# Shaping an Fv Against a Bacterial N-Acetyltransferase

The surface this antibody Fv covers is a mixed one: a helical patch with aromatic, acidic and basic side chains, bordered by strands and polar loops. It belongs to a bacterial N-acetyltransferase, a type of enzyme that transfers an acetyl group from acetyl-CoA to an amine. All structures and binding effects described here are computed predictions, not laboratory measurements. Residues are numbered sequentially along each chain.

Target sequence: MMYLETERLIVRSLQQSDELPFIEMASDGSLTEIYGDCGECHKWMGRFISEAMELEALNNPRNEYLAFAIEEKVSHAVVGSVGSSFYEDFDEVGVTYFIGAKYRGNGYAAEALLSFVNYLCTTYDIAKLVATANVHNIASCKTLEQADFVLVETKMYQDLYDECEGMSNIYIRKK

Starting Fv, VH and VL: VH: EVQLQESGPSLVKPSQTLSLTCSVTGVYVFMTRLNWIRKFPGNKFEYMGYIFFFRQRFYNPSLKSRISFTRDTSKNQFYLKLNSVTTEDTATYYCAIDRVGIWGAGTTVTVSS VL: DVVMTQSPVSLPVSLGDQASISCRSSQSLQDSNGEDELHWFLQKPGQSPKLLIYKNKPASSGVPDRFSGSGSGTDFTFKISRVEAEDLGVYFCFQSYSKPYTFGGGTKLEIK

Structure prediction before any mutation:
Amino acid sequence: MMYLETERLIVRSLQQSDELPFIEMASDGSLTEIYGDCGECHKWMGRFISEAMELEALNNPRNEYLAFAIEEKVSHAVVGSVGSSFYEDFDEVGVTYFIGAKYRGNGYAAEALLSFVNYLCTTYDIAKLVATANVHNIASCKTLEQADFVLVETKMYQDLYDECEGMSNIYIRKK
Amino acid sequence: EVQLQESGPSLVKPSQTLSLTCSVTGVYVFMTRLNWIRKFPGNKFEYMGYIFFFRQRFYNPSLKSRISFTRDTSKNQFYLKLNSVTTEDTATYYCAIDRVGIWGAGTTVTVSS
Amino acid sequence: DVVMTQSPVSLPVSLGDQASISCRSSQSLQDSNGEDELHWFLQKPGQSPKLLIYKNKPASSGVPDRFSGSGSGTDFTFKISRVEAEDLGVYFCFQSYSKPYTFGGGTKLEIK
């Protein structure tokens, strides 16, 4: 089980009760870059959370993905997620994160991501992390930089589920 | 109930591309871990790989240069393409979902001249 | 890759016998909760593989009590306490601890 505290947030293991808040955050379509077409997320979110809980027990981010909840300390509201997976195209562990639309603009993404990447690097002895963001996604690029990711390349890139190539920033964070 | 059914050619010539379809009912393929596995003559299984959300895919390194997986959520199907086949690719091909808990019935593909 | 070594290759039995199948992995399959990522499948001729044992425990309440998994780490045993005709087929162990996931070579359970 994972439990990380920041100034305002708790980053913690997923639990089945996270299903409803995750469905709510995904339902406005703003998480398409993370989950793809979220129009019927109620049909799959519960199975996703159950799998993520099982995969956390494997404790091997180079092998399987990890996904965690972000919670506000005071309100206990579930406000987002951080996660990792192995990015085959870069041969490195990569990170993904989101904040629900009504909680954005508070610096929560950078606060949670910085704590999470420190956890990944120390817990799993990972020397280097990767992240990608479309160059037009200014908020994601800024969040990565605030979490000490460094831009190393900008190129035309097509992710596994993208329909076409887009200009993307490739970021690296060293331990 | 969840059901998976593989379909495609039963005979493919060497150097051609093998294309298989997995049709799924009872679960939505969009957010499901989608696997391909094959069984060679002699009861030897090989895990070929998967696709999933979170920008995840895995292809067995032994196949990485020749293999690709795609999906079509409107049809609730996912697909295997294996390029440049040889007689050593003769096998029964299975699709499976999740952490390989539910399998299709399999489709036998023979690669021969 | 994790190598899964299964024995015996063929196991002839009489109905009602106890059957025991061994599976050994080239590395530990134990996760951080102390559970083993070791599974057992039965495949009958012309049928899809069916999961019987998941993480070394019955996969569902529908799995007959006569099937069990034991062992831990690198050495695992699948047992049938009283073999029935419907149990005949090829049994495979399978690890989902490390990619690529790998299978044992199979054990054919057949009538003497």

On the target, helices supply Y35, W44, R47, F48, E51, E54, L55, A57, L58 and E88. Strands add S85 and T96, and loops add N63, E64, Y65, D159, L160 and Y161. VH meets the aromatic patch with F30, F53 and F54, while its charged residues face opposite charges: R33 pairs with target E51 and E64, R55 with D159, and D98 with R47. VL lies along A57, L58 and N63.

Each variant below is compared with the parent sequence, the best design so far. A replacement is carried forward only when its variant becomes the new parent.

## 1. VH M31W/F53G/R99M

This variant is predicted to diminish binding, so the parent sequence stays. In CDR-H1, M31 packs against target W44; W31 spreads over I34, Y35, W44 and F48 and hydrogen-bonds to the backbone of Y35. In CDR-H2, F53 loses Y35 and F48 when it becomes glycine. In CDR-H3, M99 keeps only light contact near L55. The missing aromatic ring at 53 may cost more than W31 gains, but the three replacements are not separated.

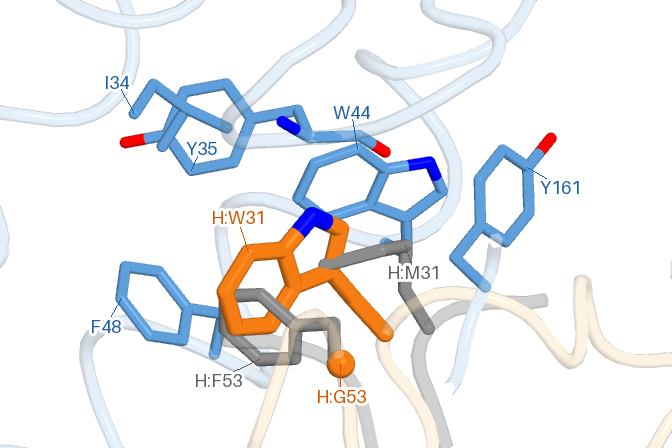
Close-up of VH M31W and F53G with target I34, Y35, W44, F48 and Y161; old side chains are gray, new ones orange and target residues blue. Only one of the repeated predictions is pictured each time, with dashes for its possible hydrogen bonds; the description keeps to bonds found in a majority of the models.

## 2. VH F53Y/F58M/D98V

The combination comes out behind in the prediction, and the parent sequence is kept. The modelled pose is different: Y53 packs against target T96 rather than Y35 and F48. At the far end of CDR-H2, M58 loses a faint contact with E88. In CDR-H3, D98 forms a salt bridge with target R47, which uncharged V98 cannot do. That loss is a plausible contributor, though not an isolated one.

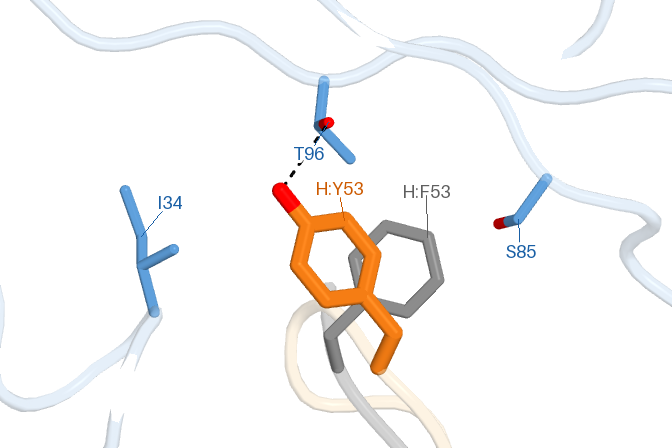
Close-up of VH F53Y, with the old binder laid onto the new pose, and target I34, S85 and T96.

## 3. VH Q56N

Alone in CDR-H2, this replacement is computed to be unfavorable, and Q56 remains in the parent. Q56 packs against target Y65 and S85; N56 holds Y65 but loses S85. Asparagine's shorter side chain probably explains the reduced reach. Elsewhere, VH F30 gains W44 while R99 loses L55.

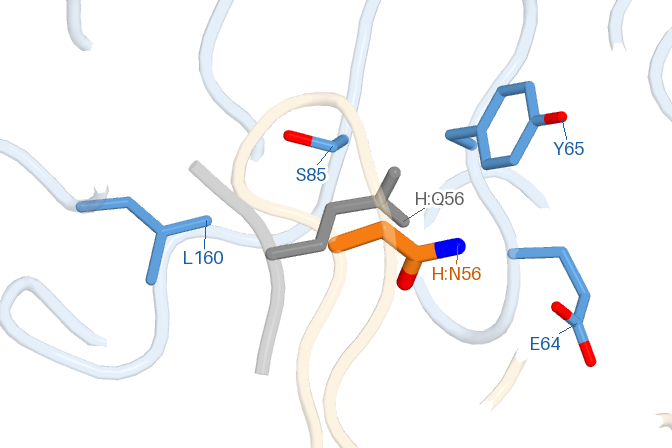
Close-up of VH Q56N with target E64, Y65, S85 and L160.

## 4. VH R99F

Binding is predicted to diminish sharply with this single CDR-H3 replacement, so R99 stays. In the parent, R99 packs against target L55. The variant's placement on the target is too uncertain to read contacts from, so the model offers no structural explanation for the large drop.

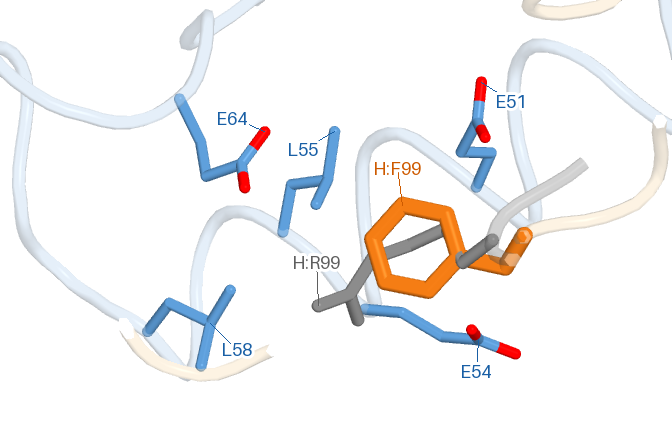
Close-up of VH R99F with target E51, E54, L55, L58 and E64.

## 5. VH R57K/F58G/D98N

This variant falls far behind in the prediction and is set aside. In the parent, R57 forms a salt bridge with target D89 and packs against L160, F58 lies lightly near E88, and D98 pairs with R47. No reliable arrangement emerges for the variant, so its new contacts are unknown. Asparagine's lack of charge may matter at 98, since it cannot preserve the salt bridge, but the shares of the three replacements remain unresolved.

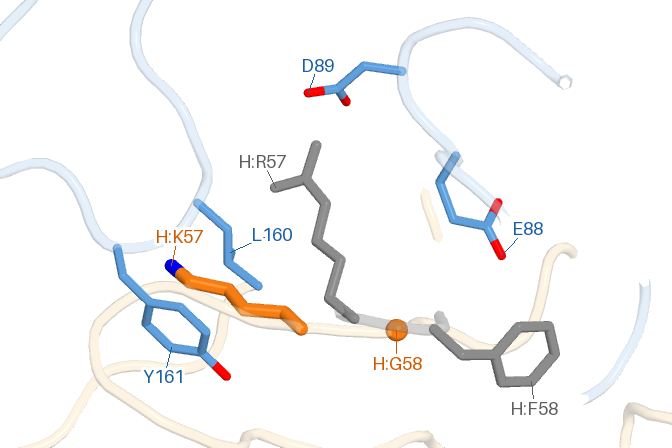
Close-up of VH R57K and F58G, with the variant laid onto the earlier design's pose, and target E88, D89, L160 and Y161.

## 6. VH F30R/R99F

Predicted binding is essentially unchanged, so the parent sequence stays. F30 packs against target Y35, G36 and D37. R30 keeps Y35 and G36, adds Y161, and hydrogen-bonds to the backbones of I34, Y35 and Y161. F99 still packs against L55. Meanwhile, VL D31 loses L58, and the backbones of VL Y97 and K99 lose their hydrogen bonds to N63. The polar gains of R30 may offset these losses.

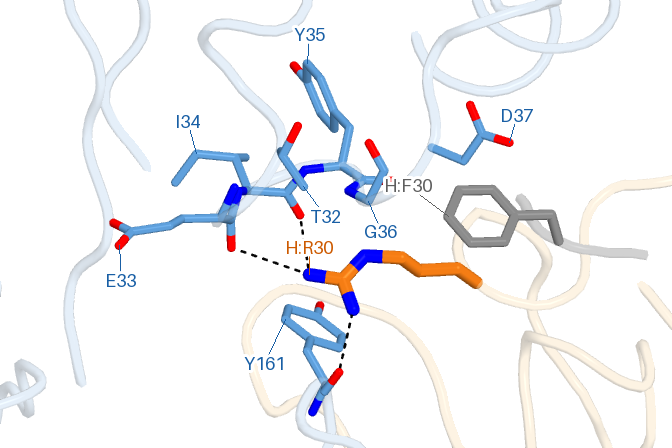
Close-up of VH F30R with target T32, E33, I34, Y35, G36, D37 and Y161.

## 7. VH F54L/VL D31M

No clear change is predicted for this pair, and neither replacement is carried forward. The pose shifts. VH F54 packs against target I34, Y35, F48 and T96, whereas L54 sits against Y65 and its backbone hydrogen-bonds to S85. In CDR-L1, D31 packs against A57 and L58, but M31 finds no lasting partner. VH F30 gains W44 and F53 gains Y65, while R33 loses its salt bridge with E51 and K64 loses its own with E88. Gains and losses may roughly cancel.

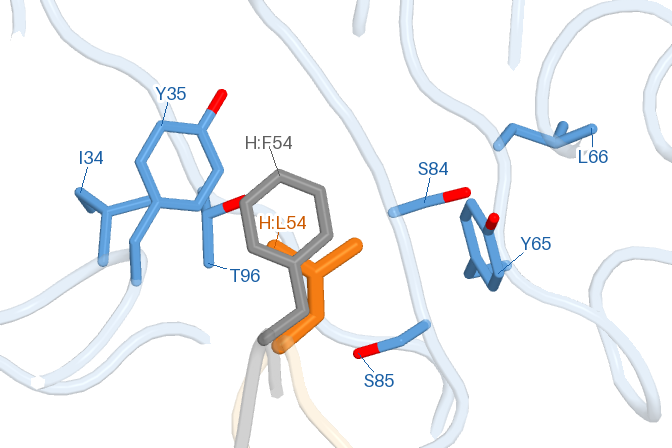
Close-up of VH F54L with target I34, Y35, Y65, L66, S84, S85 and T96.

## 8. VH Y28D/V29I

These CDR-H1 replacements are computed to be favorable together, and both enter the new parent sequence. Y28 packs against target W44; D28 has only light contact with W44 and R47. Neither V29 nor I29 makes a steady contact. Nearby, F30 gains W44, and R99 gains a salt bridge with E54, although R55 loses its salt bridge with D159. An acidic residue near basic R47 may help, but the pair cannot be divided into separate effects.

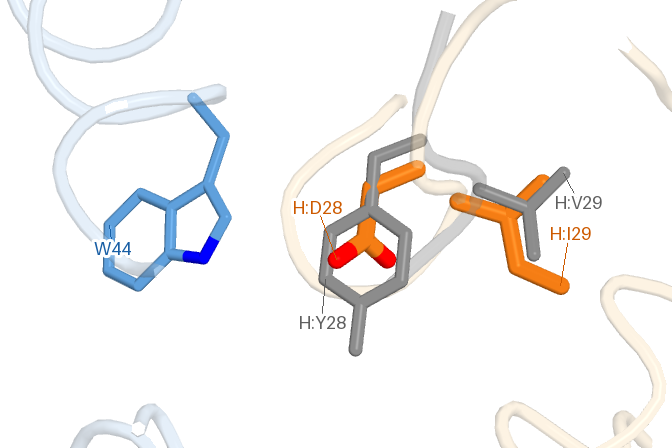
Close-up of VH Y28D and V29I with target W44.

## 9. VH M31F/R55E/R99W

Against the new parent, this variant is predicted to diminish binding by a large margin and is not kept. F31 holds target W44 and F48 and adds R47, but loses Y35. E55 exchanges light contact with Y157 and D159 for light contact with L160. W99 retains L55 but loses E51 and the salt bridge with E54. Losing the positive charge at 99 is one likely cost; the design does not isolate it.

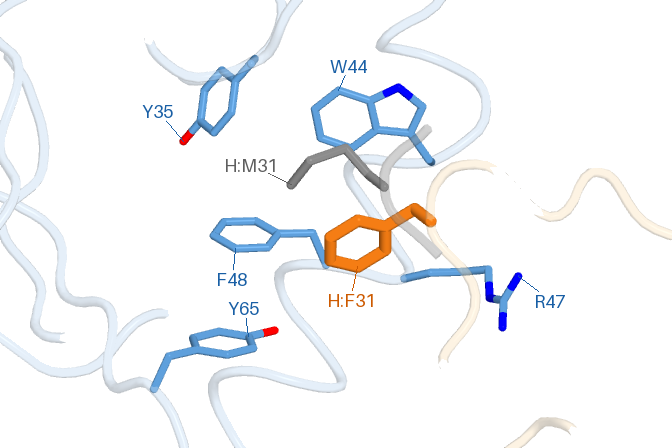
Close-up of VH M31F with target Y35, W44, R47, F48 and Y65.

## 10. VH T32I/F54Y/D98A

A large loss is predicted here, and the parent sequence stands. T32 both packs against and hydrogen-bonds to target R47; I32 only packs. Y54 keeps E163 and adds Y161. A98 loses the salt bridge with R47 and finds nothing to replace it. Since alanine is uncharged, that lost pairing may contribute, but the three replacements act together. Elsewhere, VH R99 loses L55 and VL K55 loses its salt bridge with E54.

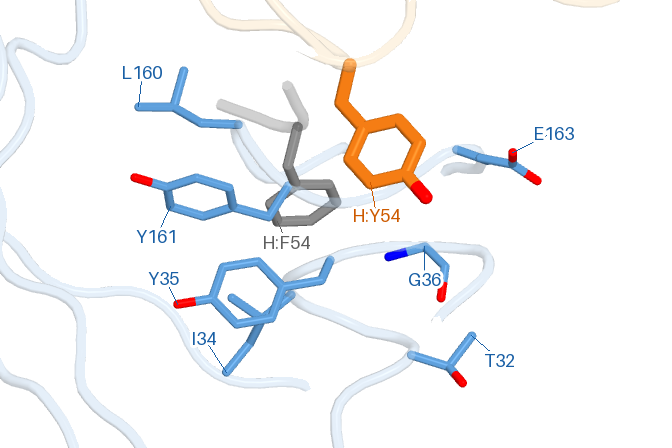
Close-up of VH F54Y with target T32, I34, Y35, G36, L160, Y161 and E163.

## 11. VH Y50N/VL S98D/K99P

This variant comes out ahead in the prediction, and all three replacements join the parent sequence. In CDR-H2, Y50 only grazes target E64, and N50 makes no steady contact. In CDR-L3, S98 lies lightly near N63, while D98 hydrogen-bonds to N60. P99 still packs against N63 but gives up K99's hydrogen bonds there. VH R55 regains its salt bridge with D159. The added polar contact from VL D98 may help, though the group does not show which replacement matters most.

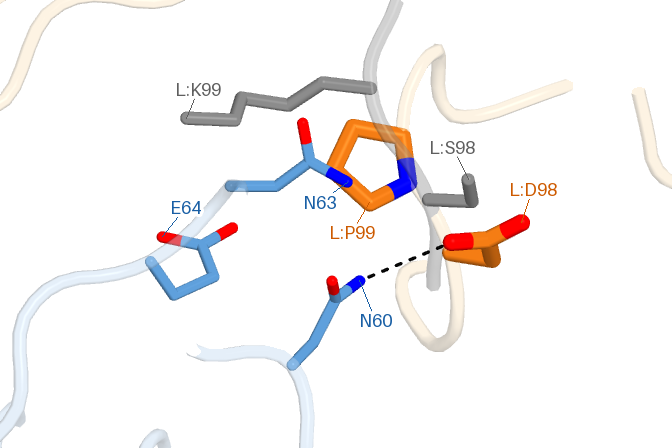
Close-up of VL K99P and S98D with target N60, N63 and E64.

## 12. VH F30R/Q56N/VL S32T

The prediction finds no meaningful difference, so the parent sequence is retained. R30 packs only against target G36, losing Y35 and D37. N56 loses Q56's hydrogen bonds to the backbones of N63 and Y65. In CDR-L1, T32 preserves S32's hydrogen bonds to the A57 backbone and also packs against N59, perhaps because threonine is slightly larger. The contacts do not explain why the losses leave the overall prediction level.

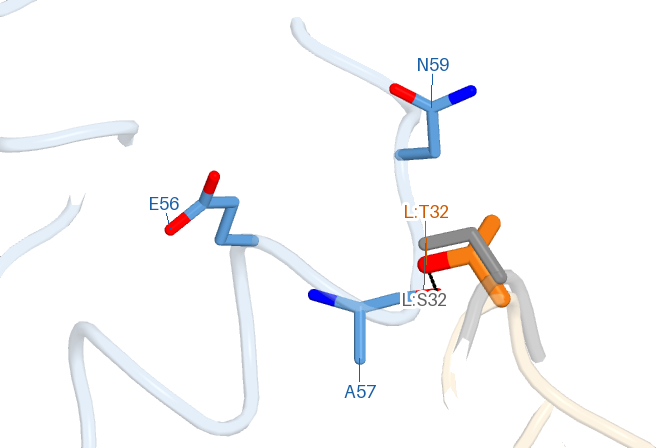
Close-up of VL S32T with target E56, A57 and N59.

## 13. VH M31G

On its own, this CDR-H1 replacement is predicted to boost binding, and G31 enters the new parent sequence. M31 packs against target W44; G31 has only light contact with W44, R47 and F48. Yet neighboring F30 now packs against W44, and F54 gains G83, while T32 loses its hydrogen bond to R47. Removing the bulky side chain may make room for F30.

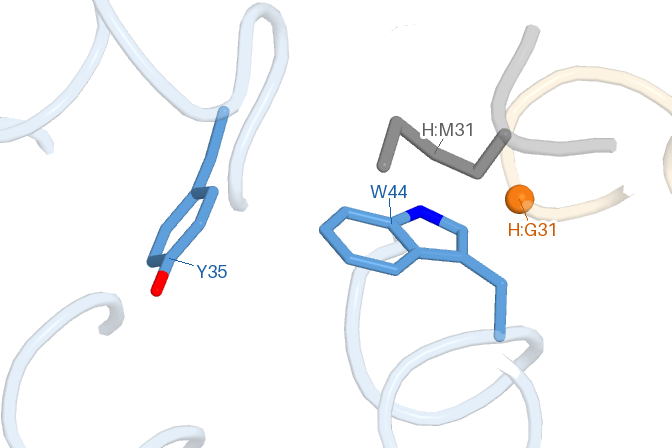
Close-up of VH M31G with target Y35 and W44.

## 14. VH R55I/D98E/VL S32T

Binding is predicted to diminish, and the parent sequence remains in place. R55 forms a salt bridge with target D159, hydrogen-bonds to Y157 and packs against Y87 and L160. I55 instead packs against F48 and Y65, with a backbone hydrogen bond to S85. E98 keeps the negative charge but only light contact with R47, without the salt bridge. VL T32 again holds A57 and N59. Uncharged I55 cannot pair with D159, a likely but unisolated cost.

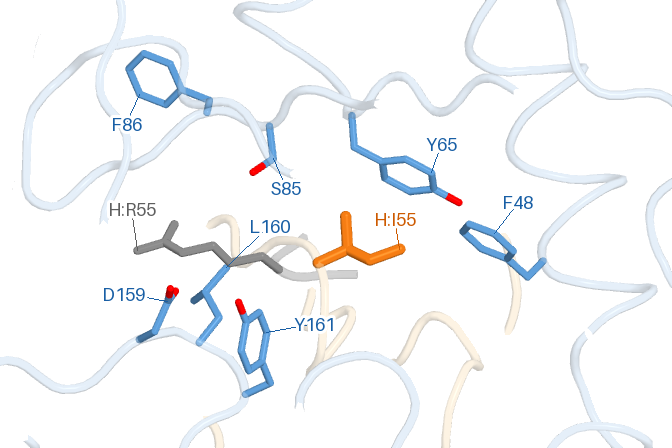
Close-up of VH R55I with target F48, Y65, S85, F86, D159, L160 and Y161.

## 15. VH T32Q/Q56M/VL E37Y

This variant is computed to be strongly unfavorable, and none of its replacements is adopted. Q32 packs against target R47. M56 covers E64, Y65, S85 and F86 but loses the hydrogen bonds Q56 makes to the backbones of N63 and Y65. VL Y37 keeps L58 and adds E54. VH F52 also loses F48 and its backbone hydrogen bond to Y161. Methionine's nonpolar character may be costly at 56, although the other replacements could contribute.

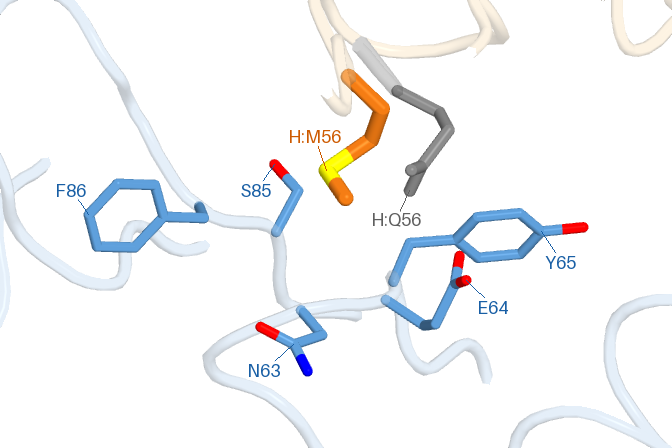
Close-up of VH Q56M with target N63, E64, Y65, S85 and F86.

## The final design

The best design is the parent sequence set by M31G. It carries VH Y28D, V29I, M31G and Y50N with VL S98D and K99P, and is predicted to bind far better than the starting Fv.

Final Fv, VH and VL: VH: EVQLQESGPSLVKPSQTLSLTCSVTGVDIFGTRLNWIRKFPGNKFEYMGNIFFFRQRFYNPSLKSRISFTRDTSKNQFYLKLNSVTTEDTATYYCAIDRVGIWGAGTTVTVSS VL: DVVMTQSPVSLPVSLGDQASISCRSSQSLQDSNGEDELHWFLQKPGQSPKLLIYKNKPASSGVPDRFSGSGSGTDFTFKISRVEAEDLGVYFCFQSYDPPYTFGGGTKLEIK

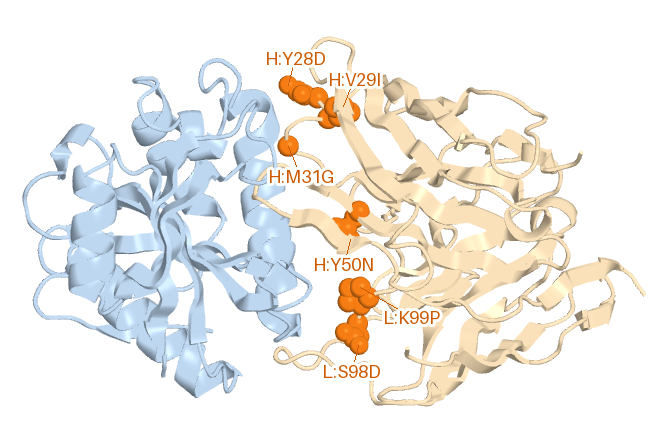
The whole final complex, with the target pale blue, the binder pale orange and the side chains that differ from the start shown as orange spheres.

## What this target wants from a binder

The predictions favor charge pairing at the edges of the VH footprint. Aspartate at VH 98 suits target R47: valine, asparagine, alanine and glutamate all appear in losing groups, though never alone. Arginine at 55 suits D159, with glutamate and isoleucine likewise found only in losing groups. Arginine at 99 can reach E54. Phenylalanine there is strongly unfavorable alone, yet neutral alongside F30R, so its cost depends on context.

The aromatic patch around Y35, W44 and F48 favors phenylalanine at VH 53, although the evidence against glycine and tyrosine comes from combinations. Position 54 is less settled: leucine is neutral in a pair, while tyrosine appears in a strongly losing group. At 31, small is better: glycine gains alone, while tryptophan and phenylalanine appear only in losing groups. Position 30 tolerates arginine in two neutral combinations.

Glutamine at VH 56 suits the polar loop at N63 and Y65. Asparagine is unfavorable alone but neutral in a later group, and methionine belongs to a strongly losing one. On VL, a small hydroxyl side chain at 32 serves the A57 backbone, and aspartate at 98 with proline at 99 suits the N60 and N63 loop, with credit shared with VH Y50N. Above all, avoid exchanging a paired charge for a neutral side chain, or crowding VH 31, without testing that change alone.